# Reading an antibody interface with a DUF433 protein, one mutation at a time

The surface this antibody covers is mostly helical, with a few loops, and it mixes exposed hydrophobic side chains with charged ones. It belongs to a DUF433 domain-containing protein from Planctomycetota. The binder is an Fv, made of a heavy variable domain (VH) and a light one (VL). All structures and binding outcomes here are computed predictions, and none has been measured in an experiment.

Target sequence: MTMTASWISKKPDRCGGDACIRETRIPVWVLVNYRRLGASDADVLRAYPGLTPADLEAAWEYAAASLAEIDSDIRENEEGAAGFVE

Starting design: VH: EVQLVQSGAEVKKPGESLKISCKGSGYTFKNLWIGWVRQMPGKGLEWMGDILPKYDLITYSEKFKVQVTISADKSISTAYLQWSSLKASDTAMYYCARLAYVDGSQLMGPLGYWGQGTLVTVSS VL: DIVMTQTPLSLSVTPGQPASISCRSSQSLQPSGGLTPLHWYLQKPGQSPQLLIYKVSNRFSGVPDRFSGSGSGTDFTLKISRVEAEDVGVYYCSQSRFGLHTFGQGTKVEIK

Numbering runs sequentially along each chain and follows no antibody scheme. Binder residues carry the label VH or VL, and all others belong to the target. Each mutant is made from the best design so far, called the reference, and is compared with it. The starting design is the first reference.

## VL: L to Q at position 35

Changing L to Q at position 35 of VL is predicted to leave the stability of the complex about the same. Neither side chain at this CDR-L1 position keeps a steady contact with the target, so trading a hydrocarbon for a polar amide seems to have little to disturb. The reference keeps leucine.

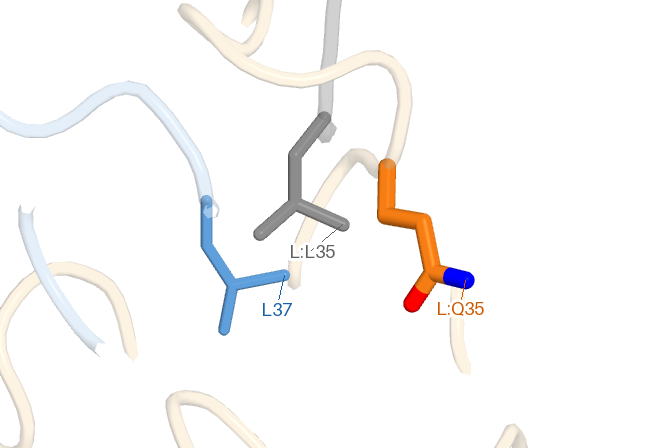
L to Q at VL position 35, with the old side chain in gray, the new one in orange and target L37 in blue. Here and below, any dashes link polar atoms that lie close in one sampled model; the text follows the consensus of the predictions, so the two can differ.

## VH: S to T at position 105

The mutation S to T at position 105 of VH is predicted to stabilize the complex greatly. Serine, in CDR-H3, only grazes target N33, L37 and E78, whereas threonine forms a hydrogen bond with E78. Both carry a hydroxyl, but the extra methyl group of threonine restricts its motion and may hold that hydroxyl toward the carboxylate. This mutant becomes the reference.

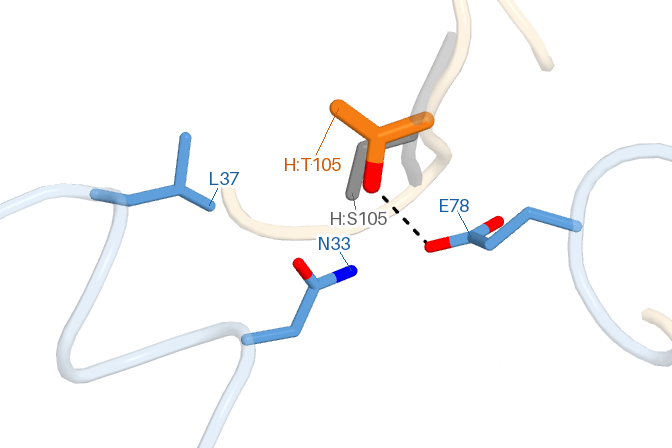
S to T at VH position 105, beside target N33, L37 and E78.

## VL: R to I at position 97

Predicted stability falls with R to I at position 97 of VL. The arginine, in CDR-L3, forms a salt bridge with target D43, while uncharged isoleucine finds no lasting partner. A backbone hydrogen bond appears between VL G33 and target L37, but it apparently cannot make up for the lost charge pair. Arginine stays.

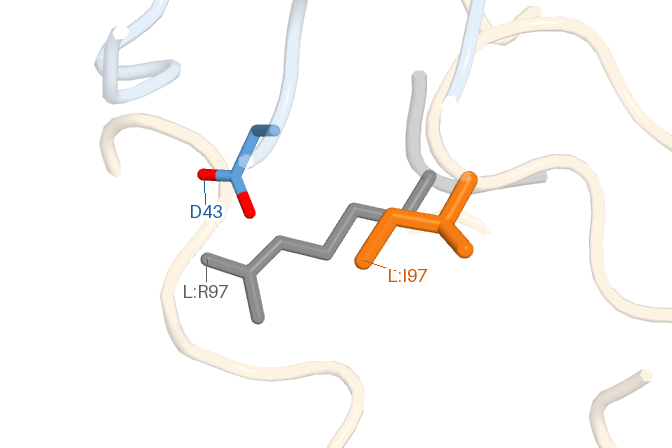
R to I at VL position 97, with target D43.

## VH: L to E at position 57

A large destabilization is predicted for L to E at position 57 of VH. This CDR-H2 leucine rests against target I26 and Y48. The mutant yields no reliable bound structure, so its contacts cannot be read. A plausible explanation is that a carboxylate must shed water to enter this hydrophobic patch and gets little in return. The mutation is dropped.

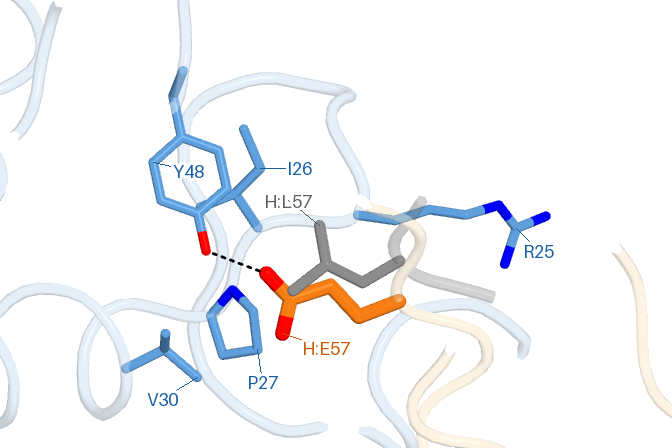
L to E at VH position 57, with target R25, I26, P27, V30 and Y48.

## VL: L to A at position 35

With L to A at position 35 of VL, the complex is predicted to be about as stable as before. In the current reference the leucine does lie against target L37, and the shorter alanine loses that contact. A visible contact can therefore contribute little, as this one seems to. The reference is unchanged.

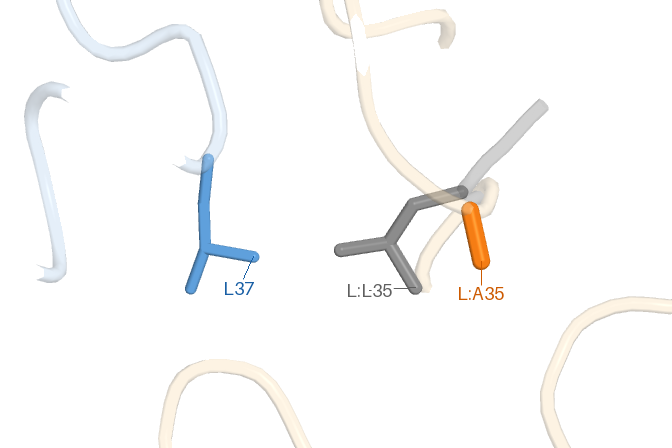
L to A at VL position 35, with target L37.

## VL: F to L at position 98

Changing F to L at position 98 of VL is predicted to destabilize the complex. The CDR-L3 phenylalanine touches target Y34, A39 and D43, and leucine keeps Y34 and D43 while exchanging A39 for A47. Elsewhere, VH Q106 loses a backbone hydrogen bond to E78 and VH M108 loses contact with L37. The cost may lie in those CDR-H3 changes more than in the local packing. Leucine is not adopted.

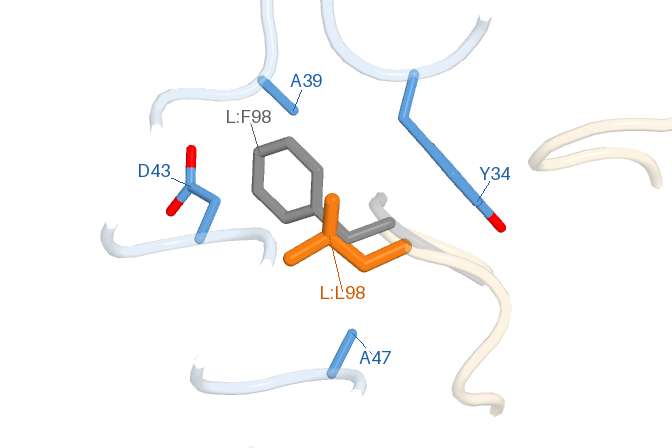
F to L at VL position 98, among target Y34, A39, D43 and A47.

## VL: R to F at position 97

The mutant with R to F at position 97 of VL is predicted to form a much less stable complex. Like isoleucine, phenylalanine gives up the salt bridge to target D43 and makes no steady contact of its own. Both results suggest that the charge pair matters, though the contacts do not explain why the ring costs more. Arginine again stays.

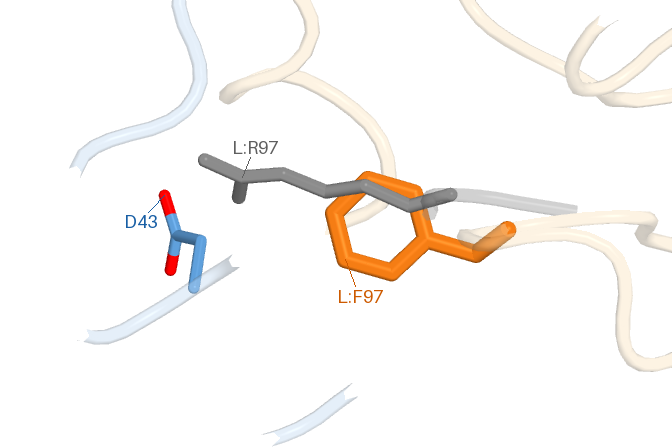
R to F at VL position 97, with target D43.

## VH: T to F at position 105

Destabilization is predicted for T to F at position 105 of VH. Phenylalanine has no hydroxyl to offer target E78, and despite its size it only brushes N33, L37 and E78. The backbone hydrogen bond from VH Q106 to E78 also disappears. New contacts of VH N31 with G80 and VL L100 with A47 seem insufficient to compensate, and threonine is retained.

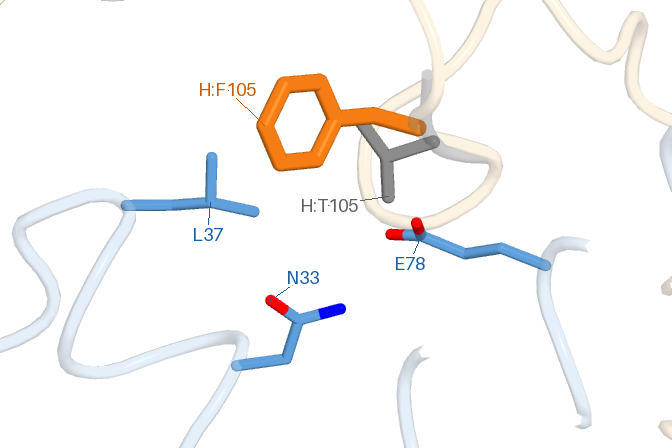
T to F at VH position 105, near target N33, L37 and E78.

## VH: Y to R at position 55

Mutating Y to R at position 55 of VH is predicted to destabilize the complex. This CDR-H2 tyrosine packs against target C15, D18, P27 and W29, and hydrogen bonds with D18, W29 and N77. Arginine instead makes salt bridges with D18, D73 and E76, plus a backbone hydrogen bond with G16.

Other contacts shift too: VH N31 and VH L57 gain partners, while VH K54, VH D56 and VH Y101 lose interactions with N77, R25 and E78, respectively. Salt bridges on a flexible side chain appear to be a poor exchange for a fitted ring. The reference keeps tyrosine.

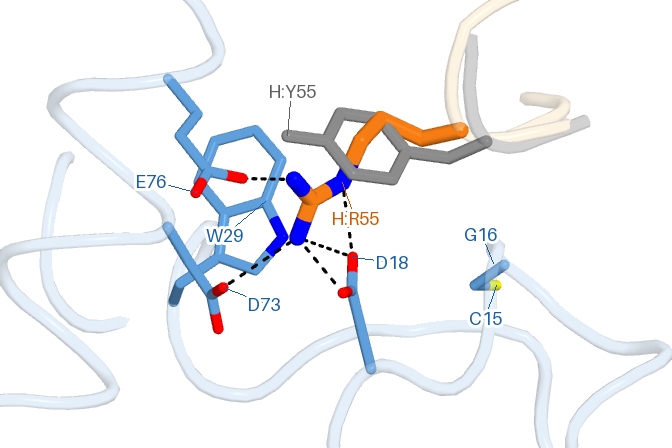
Y to R at VH position 55, with the old binder laid onto the new pose and target C15, G16, D18, W29, D73 and E76 drawn.

## VL: S to I at position 32

Predicted stability drops sharply with S to I at position 32 of VL. Serine, in CDR-L1, sits lightly beside target L37 and G38. Isoleucine packs against L37, but VH L32 loses A81, and both VH K54 and VH Y55 lose their hydrogen bonds to N77. Fitting the branched side chain may shift the whole binder at the expense of VH. Serine remains.

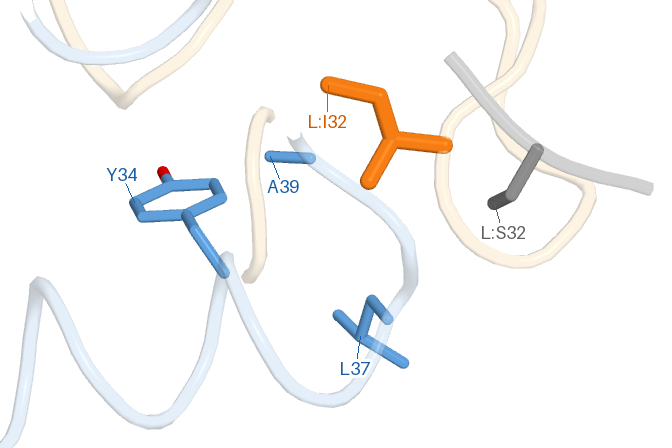
S to I at VL position 32, with the old binder laid onto the new pose and target Y34, L37 and A39 drawn.

## VL: S to Y at position 32

The mutation S to Y at position 32 of VL is predicted to destabilize the complex, though less than isoleucine does. Where serine hardly meets the target, tyrosine spreads over L37, G38, A39 and D43. VL G33 gains a backbone hydrogen bond with L37, while VH M108 loses its contact there. Both larger residues add local packing and fare worse, which suggests that this position suits a small one. Serine is kept.

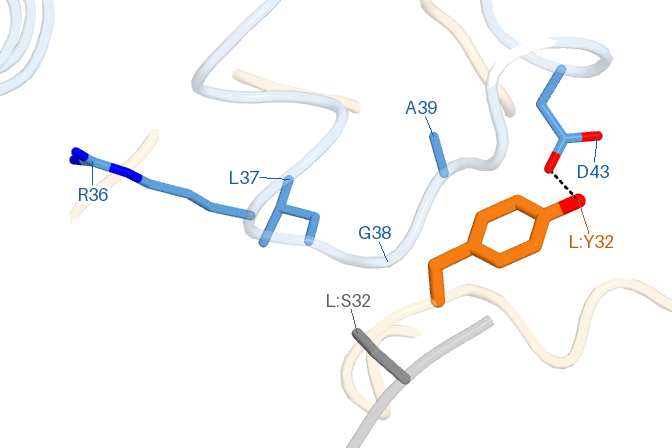
S to Y at VL position 32, alongside target R36, L37, G38, A39 and D43.

## VL: F to V at position 98

Changing F to V at position 98 of VL is predicted to stabilize the complex. Valine keeps the ring's contacts with target Y34 and D43 and trades A39 for A47, which VL L100 now reaches as well. Leucine has the same partners with the opposite outcome, so those alone cannot explain the gain. Compact valine may fit without the CDR-H3 losses that accompany leucine. This mutant, which also carries VH T105, becomes the reference.

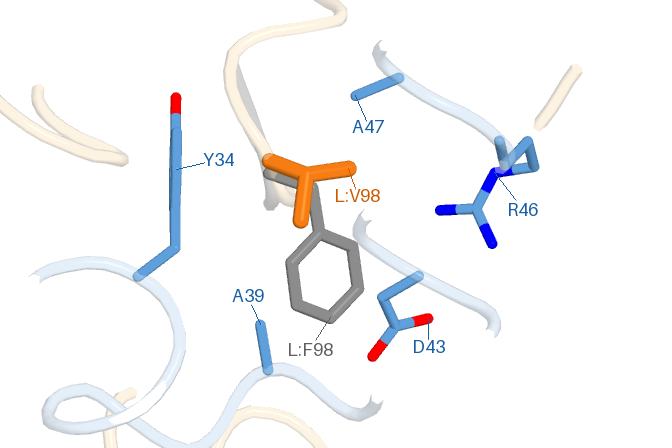
F to V at VL position 98, among target Y34, A39, D43, R46 and A47.

## VH: Y to E at position 55

For Y to E at position 55 of VH, the prediction is strong destabilization. Glutamate still touches target C15, P27 and W29 and hydrogen bonds with W29, but it loses the tyrosine's bonds to D18, N77 and R25. It also puts a negative charge beside D18, and repulsion probably adds to the damage. VH L52 and VH L57 gain some packing, while VH K54 and VH Y101 lose hydrogen bonds. Tyrosine stays.

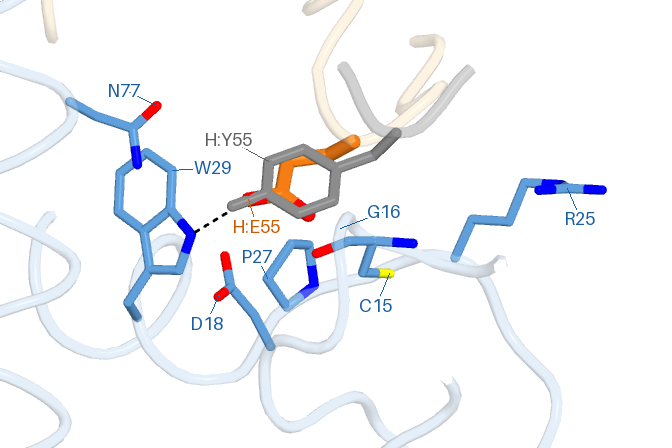
Y to E at VH position 55, with target C15, G16, D18, R25, P27, W29 and N77.

## VH: T to A at position 28

No clear change in stability is predicted for T to A at position 28 of VH. Both residues at this CDR-H1 position merely skim target G80, so the threonine hydroxyl probably does little for the interface. The reference stands.

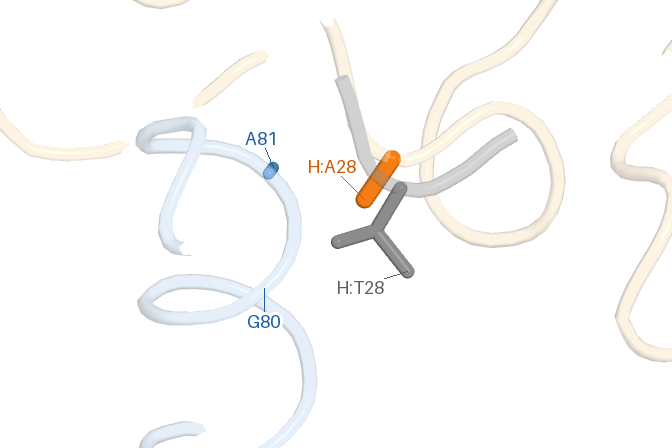
T to A at VH position 28, near target G80 and A81.

## VH: T to K at position 105

The mutation T to K at position 105 of VH is predicted to destabilize the complex. In this reference, threonine packs against target L37 and hydrogen bonds with E78. Lysine might be expected to pair with that glutamate, but it bonds to N33 instead, and VH Y55 loses its backbone hydrogen bond to R25. Placement of the donor seems to matter more than charge here. Threonine is kept.

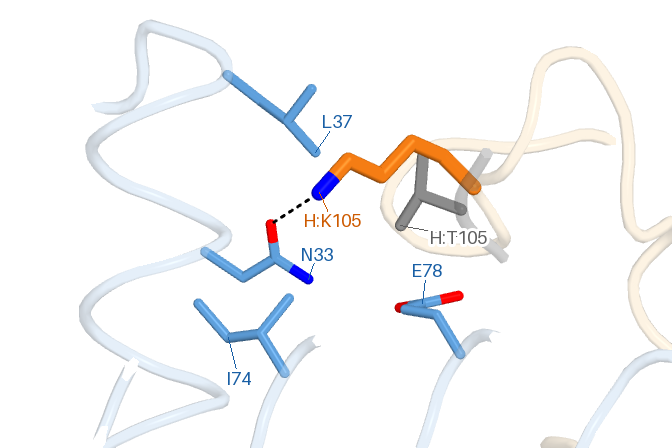
T to K at VH position 105, with target N33, L37, I74 and E78.

## VH: N to Y at position 31

A more stable complex is predicted with N to Y at position 31 of VH. The CDR-H1 asparagine makes only glancing contact with target G80 and A81, whereas tyrosine lies against N77, G80 and A81. Glycine and alanine leave a helix surface open, which may let a flat ring settle close. VH K54 also gains a salt bridge with E76. This mutant is the new reference.

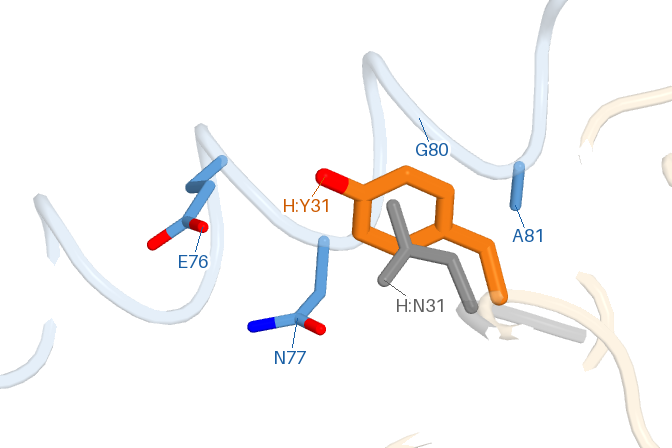
N to Y at VH position 31, beside target E76, N77, G80 and A81.

## VL: P to L at position 31

Changing P to L at position 31 of VL is predicted to be roughly neutral. The CDR-L1 proline touches target G38, and leucine extends to A39 as well. VL S32 gains a hydrogen bond to the G38 backbone, but VH M108 loses A39, so gains and losses may cancel. Proline remains.

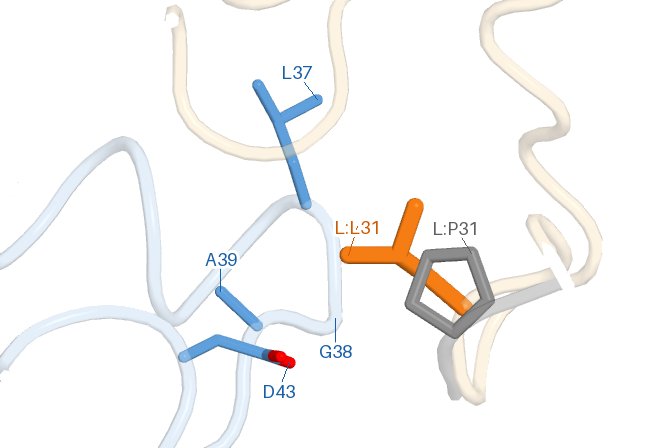
P to L at VL position 31, with target L37, G38, A39 and D43.

## The final design

The best design of the series combines S to T at position 105 of VH, N to Y at position 31 of VH, and F to V at position 98 of VL. Together they are predicted to stabilize the complex greatly relative to the start, and the interface is modelled with confidence.

Final design: VH: EVQLVQSGAEVKKPGESLKISCKGSGYTFKYLWIGWVRQMPGKGLEWMGDILPKYDLITYSEKFKVQVTISADKSISTAYLQWSSLKASDTAMYYCARLAYVDGTQLMGPLGYWGQGTLVTVSS VL: DIVMTQTPLSLSVTPGQPASISCRSSQSLQPSGGLTPLHWYLQKPGQSPQLLIYKVSNRFSGVPDRFSGSGSGTDFTLKISRVEAEDVGVYYCSQSRVGLHTFGQGTKVEIK

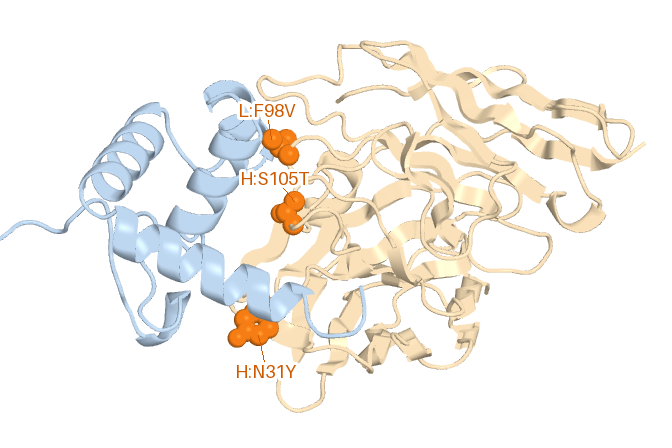
The whole final complex, with the target in pale blue, the binder in pale orange and the side chains that differ from the start as orange spheres.

## What this target wants from a binder

In VH, the predictions favor tyrosine at position 55, where it combines packing on target C15, P27 and W29 with hydrogen bonds to D18, W29 and N77. They also favor hydrophobic leucine at position 57 against I26, the short hydroxyl-bearing threonine at position 105 for E78, and a tyrosine ring at position 31 over G80 and A81.

In VL, they favor arginine at position 97 to pair with target D43, compact valine at position 98 against Y34 and A47, and small serine at position 32. VL positions 31 and 35 and VH position 28 tolerate the substitutions tried.

The predictions argue against glutamate at VH positions 55 and 57, arginine at VH position 55, long or bulky residues at VH position 105 and VL position 32, and hydrophobic replacements for VL R97. Added contacts alone are a poor guide on this surface: the favored mutations improve the local fit while leaving the rest of the interface in place.